User: The target is a YjgF-like protein from leotiomyceta, possibly a single domain of it: MVYVSGSLGIDPSTGRFVEGTVADRTDQIFRNISAILQEAGSSLKNIVKVNIFLTDMSNFQIMNEAYAKNIPEGVKPVRTCVAVKELPFGSDVEIECIAALDAV

The starting binder is a nanobody: QVQLVESGGGSVQAGGSLRLSCAASGNTSSILTVGWFRQAPGKEREGVAALDVKFEMAYYADSVKGRFTVSLDNAKNTVYLQMNSLKPEDTALYYCAAEVDRKGGLTLDESGYDYWGQGTQVTVSA

This is the structural model for those sequences.
């Protein structure tokens, strides 16, 4: 199993949050998670659990549209989404996940 | 107002280690992020690492991941940069900087920082 700690919508080439809405930061988070999973011998299709933290639940629908586009077709991971008062570096979204390794 | 003083710089052979300190004074409770930056001769200043003080979450430039670690000692109002497996290309003047007004997501970008130290020299010989 691969455990991916909380990821933020930081563009690794600039070291800054991607501009735009929470959807844009969600897309960047999944790009970052995908890179981590690939290095560990896994992929987005192998995600089994996702935890999503928002600083404002009014962003849920916008985040969820981006989430749905990034999760592969098939059996969806189990998911929890909650609101928190604040996140590191002033982020408005943080996502962590657990993924199965590719077979053997 | 916040004042920052770096220390711990010096000369070391490649493969060696140094620990830099960034001691903060003044209104230290206002500090949100501490960043480490470096400027090599003839190059622009670049971000090395950032630490969110409240969450103790660090973000690192790719060139130093796995070799450098930031840490916090709240009792001493000091942030450390532990530098291991040093290379000649790590030679630079190292600065610490503090964000006190939240600017959002400018972790390795120097424009996100309000107060700066004077710098401490690190020289890594081949």
């Amino acid at each position: 199993m691969v455990y991916v700690s909380g990821s933020l919508g930081i563009d690794p080439s600039t070291g800054r949050f991607v501009e735009g809405t929470v959807a844009d930061r969600t897309d960047q988070i999944f790009r970052n998670i995908s890179a981590i999973l690939q290095e560990a011998g896994s992929s987005l299709k192998n995600i089994v659990k996702v935890n999503i933290f928002l600083t404002d639940m009014s962003n849920f629908q916008i985040m969820n549209e981006a989430y749905a586009k990034n999760i592969p077709e098939g059996v969806k991971p189990v998911r929890t989404c909650v609101a928190v008062k604040e996140l590191p570096f002033g982020s408005d979204v943080e996502i962590e996940c657990i993924a199965a390794l590719d077979a053997v | 107002q916040v004042q920052l003083v770096e220390s711990g710089g010096g000369s070391v052979q490649a493969g060696g280690s140094l620990r830099l300190s960034c001691a903060a004074s003044g209104n230290t409770s206002s500090i949100l992020t501490v960043g480490w930056f470096r400027q090599a001769p003839g190059k622009e200043r670049e971000g090395v690492a950032a630490l969110d003080v409240k969450f103790e979450m660090a973000y690192y430039a790719d060139s130093v991941k796995g070799r450098f670690t930031v840490s916090l000692d709240n009792a001493k109002n000091t942030v450390y940069l532990q530098m291991n497996s040093l290379k000649p290309e790590d030679t630079a003047l190292y600065y610490c900087a503090a964000e006190v007004d939240r600017k959002g997501g400018l972790t390795l970008d120097e424009s996100g920082y309000d107060y700066w130290g004077q710098g401490t020299q690190v020289t890594v010989s081949a």

Where do they meet?

Reply: Mostly on two target loop regions, one including Leu8, Ile10 and Gly15 to Phe17, the other running from Glu86 to Gly90. The binder approaches with CDR2 and CDR3, plus Thr33 from CDR1. Numbering is sequential along each chain, with no antibody scheme. All structures and binding effects here are computed, and none is measured.

User: The binder's Leu108, in CDR3, just grazes the target's Gly15. Could L108V give a tighter hold?

Reply: No, the predicted hold stays similar, so Leu108 is kept. Valine packs against Gly15, while the binder's Tyr59 gains a hydrogen bond to the target's Pro12 backbone and loses contact with Phe89. These changes may cancel out.

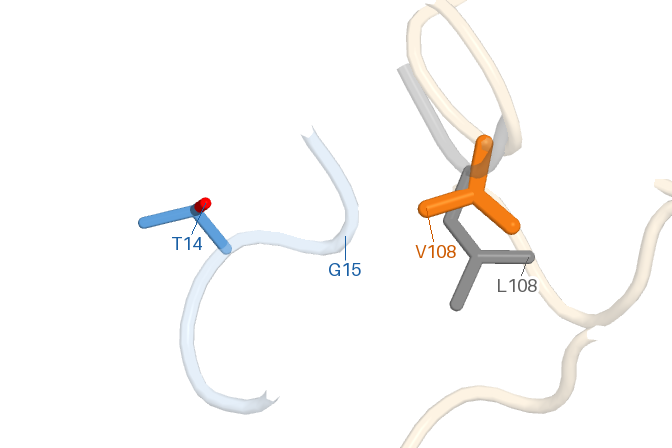
L108V near the target's Thr14 and Gly15, with the old side chain gray, the new one orange and target residues blue. In every panel, a dashed line is a polar contact in that particular model; the text follows the consensus of the predictions, so the two can differ.

User: Asp52 in CDR2 rests against the target's Pro88 and Phe89 and hydrogen-bonds to the Phe89 backbone. Is binding preserved, improved or reduced after D52N?

Reply: Sharply reduced, by prediction, and the mutant has no reliable placement on the target. Asparagine is nearly the same size, so the charge or the hydrogen-bonding pattern of the carboxylate probably matters.

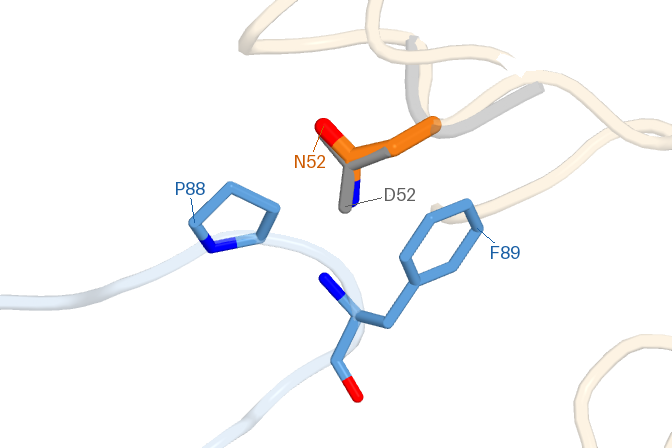
D52N laid onto the earlier design's pose, beside the target's Pro88 and Phe89.

User: Met57, also in CDR2, touches the target's Leu8, Pro88 and Phe89. Is M57Y expected to increase affinity?

Reply: Yes, an increase is expected, making this the best design so far. Tyrosine keeps those contacts, reaches Gly6 and hydrogen-bonds to its backbone. The ring seems to suit the nonpolar patch while carrying a hydroxyl to a polar partner. The binder's Thr107 and Leu108 also gain backbone hydrogen bonds with the target's Gly15, though Tyr59 loses touch with it.

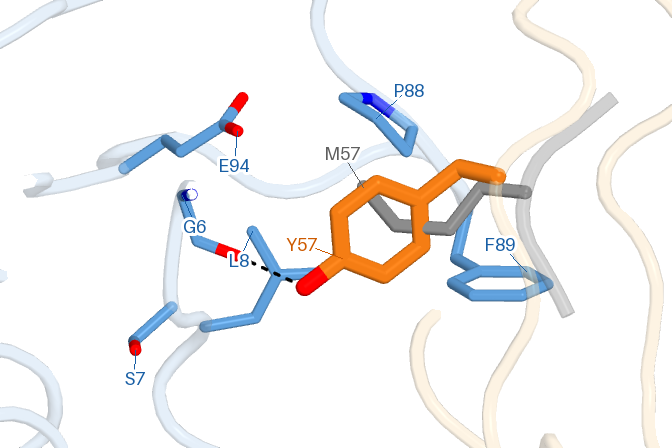
M57Y among the target's Gly6, Leu8, Pro88 and Phe89.

User: Back at the binder's Asp52, with its bond to the target's Phe89 backbone, is D52Q likely to be harmful?

Reply: Yes, likely very harmful, and the model cannot settle on a bound arrangement. Glutamine is neutral and longer, so it may be unable to reproduce aspartate's short-range bond.

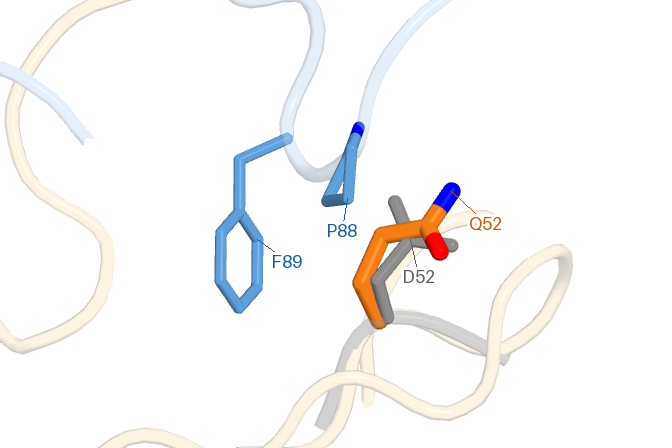
D52Q superimposed on the earlier design's pose, with the target's Pro88 and Phe89.

User: Leu106 in CDR3 lies against the target's Arg16. Could L106F tighten the hold?

Reply: Yes, a tighter hold is predicted, and Phe106 joins Tyr57 in the best design so far. Arg16 remains its partner, and a flat ring may sit better against arginine's positively charged group. The gain comes despite the binder's Thr107 losing its backbone-to-backbone bond with Gly15.

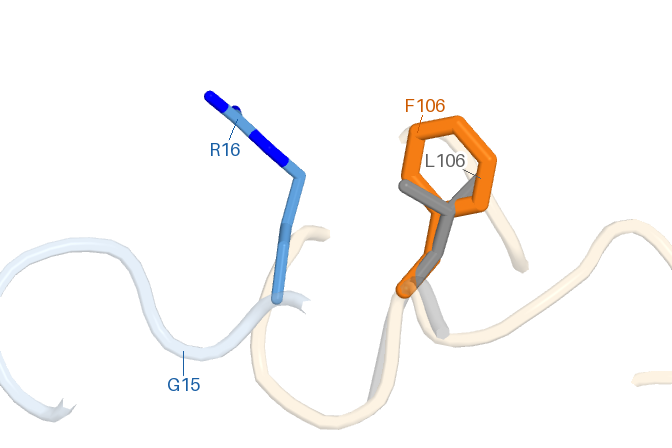
L106F beside the target's Gly15 and Arg16.

User: The binder's Tyr57 now bonds to the target's Gly6 and touches Leu8, Pro88 and Phe89. Does reverting it with Y57M preserve, improve or reduce binding?

Reply: Predicted binding is reduced, so tyrosine stays. Methionine covers the three nonpolar residues but loses Gly6 entirely, which suggests that tyrosine's extra reach and hydrogen bond still count alongside Phe106.

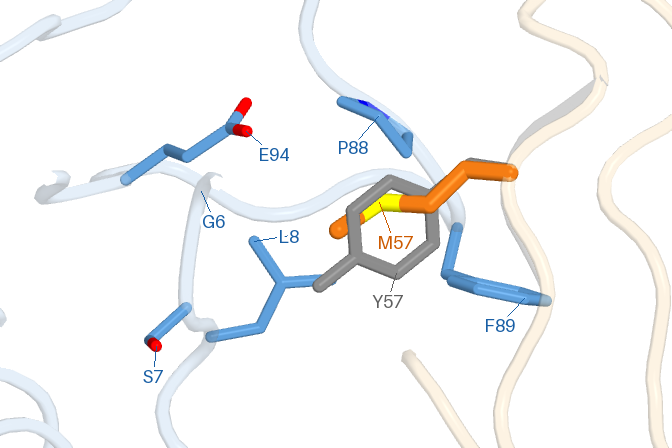
Y57M with the target's Gly6, Leu8, Pro88 and Phe89.

User: Asp109 in CDR3 forms a salt bridge with the target's Arg16. Is D109R expected to raise affinity?

Reply: No, a decrease is expected. The new arginine still touches Arg16, but the salt bridge is gone. Replacing an attractive pair with two positive charges probably explains the drop.

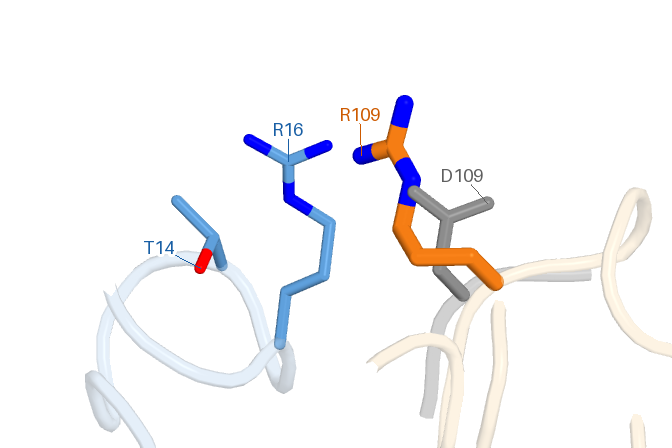
D109R near the target's Thr14 and Arg16.

User: Is D52W likely to do harm, given that the binder's Asp52 sits against the target's Pro88 and Phe89?

Reply: Yes, severe harm is likely, and no trustworthy complex emerges. Tryptophan is bulky and has no carboxylate. Since asparagine and glutamine also fare badly, size alone is unlikely to be the reason; this spot appears to need aspartate's particular chemistry.

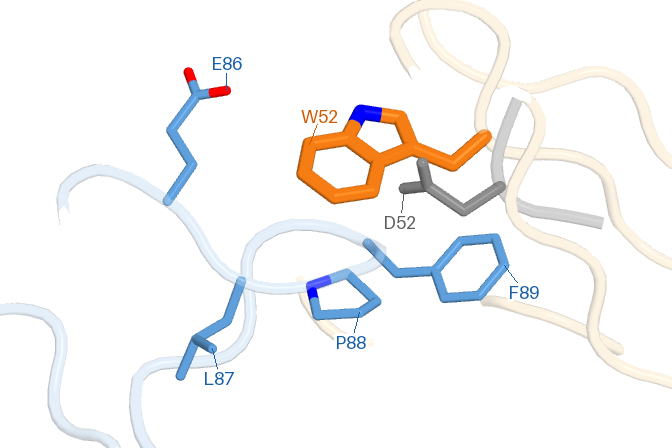
D52W beside the target's Glu86 to Phe89.

User: Lys54 in CDR2 makes a salt bridge with the target's Glu86. Could K54H give a firmer grip?

Reply: No, a much looser grip is predicted, with the binder's position left uncertain. Histidine is shorter and mostly uncharged at neutral pH, so it probably cannot replace lysine as a partner for Glu86.

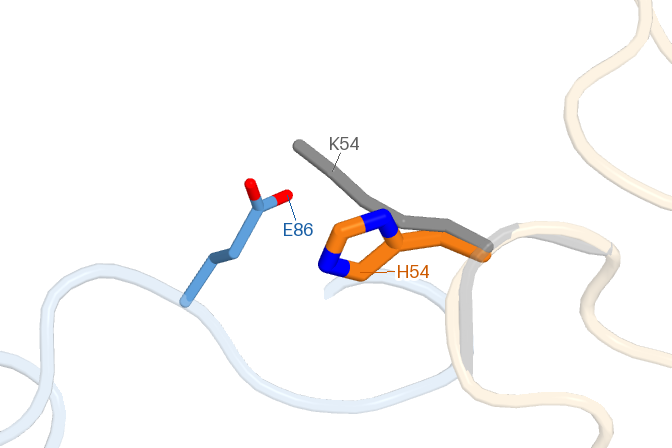
K54H laid onto the earlier design's pose, next to the target's Glu86.

User: The binder's Phe106 leans on the target's Arg16. Is binding preserved, improved or reduced with F106W?

Reply: Reduced, according to the prediction. Tryptophan also leans on Arg16, so the contacts do not explain the difference. The larger ring may simply fit less well.

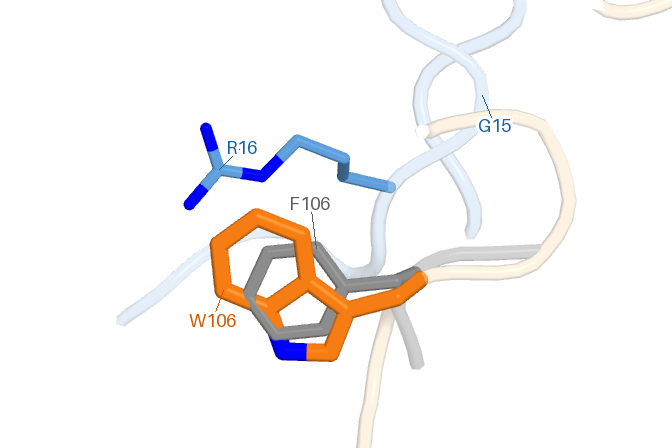
F106W beside the target's Gly15 and Arg16.

User: The binder's Tyr57 spans the target's Gly6, Leu8, Pro88 and Phe89. Should Y57N be expected to increase affinity?

Reply: No, a large decrease is expected, and the mutant finds no convincing pose. Asparagine can form hydrogen bonds, but it is probably too short to reach Gly6 and too polar to cover the nonpolar patch.

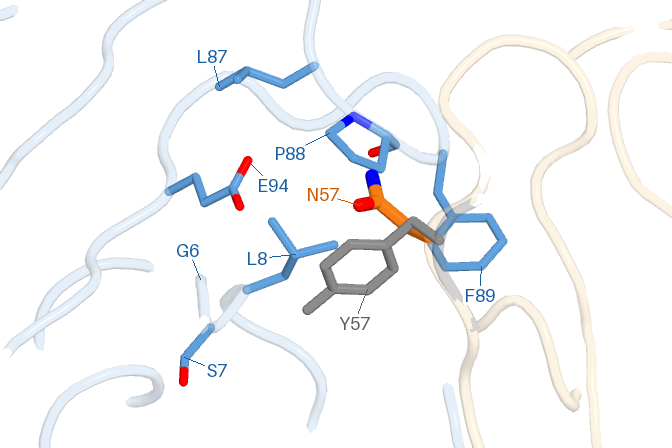
Y57N placed on the earlier design's pose, among the target's Gly6, Leu8, Pro88 and Phe89.

User: Lysine is longer. Is Y57K likely to be harmful at that same spot between the target's Gly6 and Phe89?

Reply: Yes, likely very harmful, again without a dependable bound structure. Lysine has length but no ring, and it would presumably bring a charge into largely nonpolar surroundings.

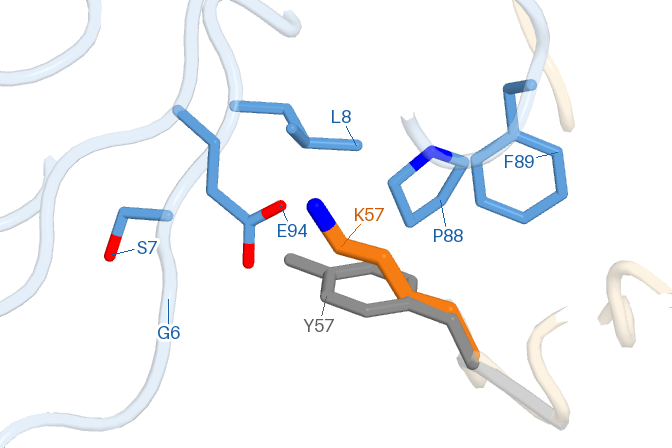
Y57K overlaid on the earlier design's pose, with the target's Gly6, Leu8, Pro88 and Phe89.

User: Gly105 in CDR3 makes a backbone-to-backbone hydrogen bond with the target's Phe17. Could G105R strengthen the hold?

Reply: No, the modelled hold is looser. Arginine touches the target's Phe17, Arg25 and Ser91 and forms a salt bridge with Asp92, but it sits near the like charge of Arg25. The backbone bond disappears, and the binder's Phe106 leaves Arg16, although Tyr59 regains Gly15. Glycine may allow a loop shape worth more than the added contacts.

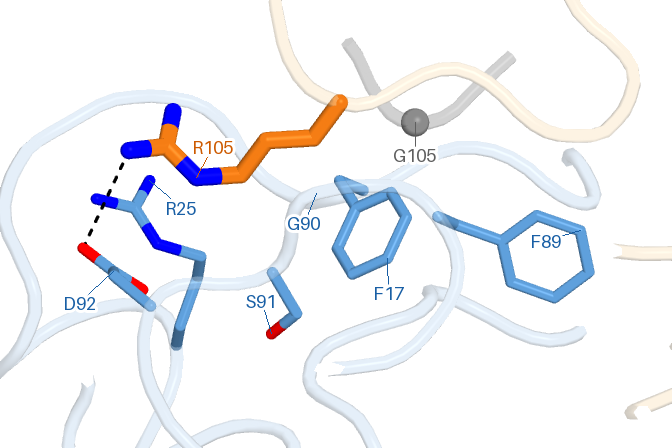
G105R among the target's Phe17, Arg25, Ser91 and Asp92.

User: What about a nonpolar swap for the binder's Tyr57, which touches the target's Gly6, Leu8, Pro88 and Phe89? Does Y57L preserve, improve or reduce binding?

Reply: It greatly reduces predicted binding. Leucine keeps only Pro88 and Phe89, while the binder's Ala50 loses Phe89 and Asp52 loses Pro88. Being nonpolar is apparently not enough: methionine at least reaches Leu8, whereas the shorter, branched leucine misses it and seems to unsettle its neighbors.

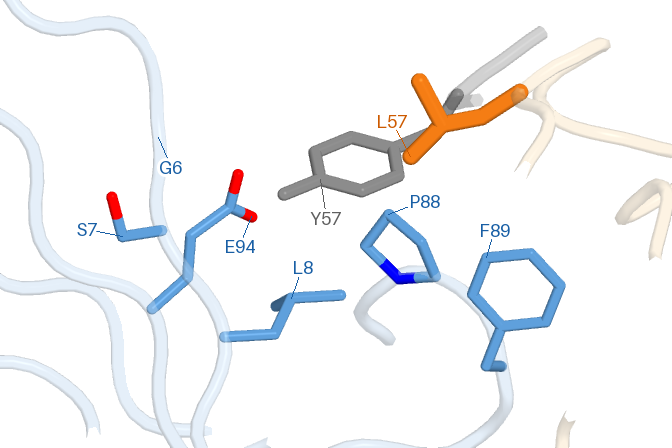
Y57L with the target's Gly6, Leu8, Pro88 and Phe89.

User: Ala50 in CDR2 touches the target's Phe89 in the best design so far. Is an affinity increase expected from A50L?

Reply: No, a steep decrease is expected. Leucine still touches Phe89, and the binder's Asp109 loses some contact with the target's Arg16. That hardly accounts for so large a drop, but several binder residues surround Phe89, and extra bulk may crowd them.

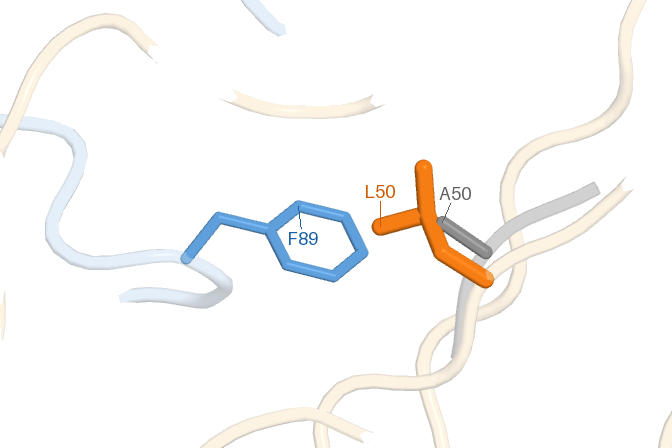
A50L next to the target's Phe89.

User: Thr107 in CDR3 hydrogen-bonds to the target's Gly15 backbone and touches Phe89. Is T107I likely to be harmful?

Reply: No, likely beneficial, and this becomes the best design so far. Isoleucine gives up the hydrogen bond but packs against the target's Ile10, Arg16, Phe17 and Phe89. It keeps threonine's branched shape, and filling this mostly nonpolar hollow between the two loops seems to outweigh the lost bond.

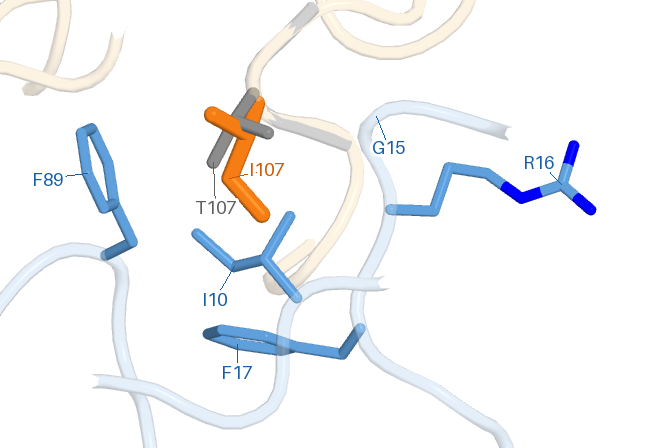
T107I among the target's Ile10, Gly15, Arg16, Phe17 and Phe89.

User: The binder's Phe106 rests on the target's Arg16, which is positively charged. Could F106D give a tighter hold?

Reply: No, a looser hold is predicted, so Phe106 stays. Aspartate forms a salt bridge with Arg16, and the binder's Ile107 gains a backbone bond with Gly15, but the ring's packing is lost. Arg16 already pairs with the binder's Asp109, so a second acid may add little.

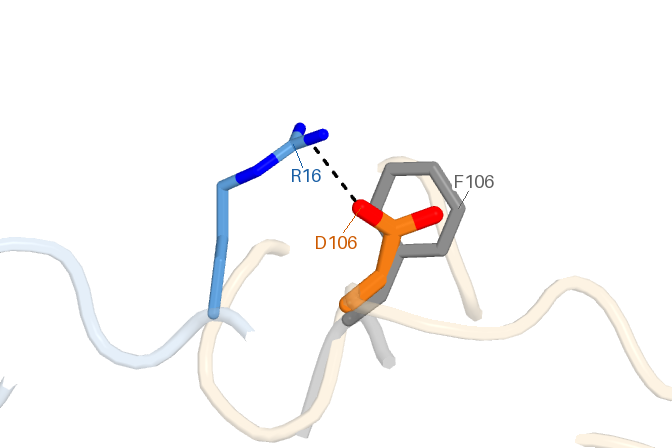
F106D beside the target's Arg16.

User: Which design comes out best overall?

Reply: The one carrying M57Y/L106F/T107I. It is predicted to bind far better than the start, and its interface is modelled with confidence.

Its sequence is: QVQLVESGGGSVQAGGSLRLSCAASGNTSSILTVGWFRQAPGKEREGVAALDVKFEYAYYADSVKGRFTVSLDNAKNTVYLQMNSLKPEDTALYYCAAEVDRKGGFILDESGYDYWGQGTQVTVSA

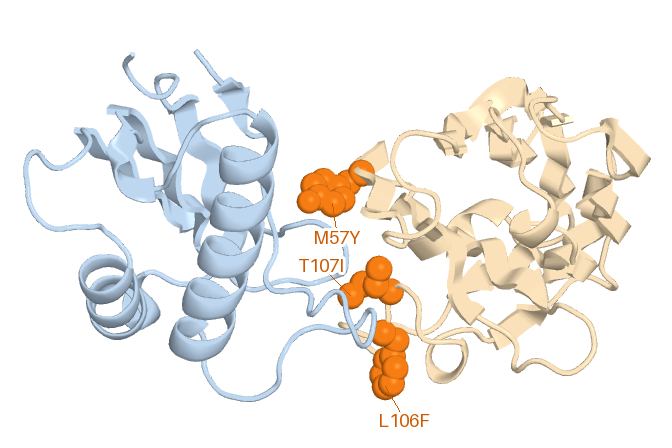
The whole final complex, with the target pale blue, the binder pale orange and the side chains that differ from the start as orange spheres.

User: So what does this target want from a binder?

Reply: The predictions favor close packing around the target's Phe89, which the binder's Thr33, Ala50, Asp52, Tyr57, Tyr59 and Ile107 all touch, with Phe55 covering the neighboring Glu86 to Pro88. In CDR2, they favor a small residue at 50, aspartate at 52 for the Phe89 backbone, lysine at 54 for Glu86, and tyrosine at 57 to cover the nonpolar patch and bond to Gly6.

In CDR3, they favor glycine at 105 for the backbone bond to the target's Phe17, phenylalanine at 106 and aspartate at 109 against Arg16, and a branched nonpolar side chain at 107. Position 108 tolerates leucine or valine.

The largest predicted losses come from replacing the binder's Asp52 or Lys54, enlarging Ala50, or putting a short or charged side chain at 57. The predictions also argue against a positive charge facing Arg16, a larger ring at 106, and trading the ring at 106 or the backbone bond at 105 for a new salt bridge.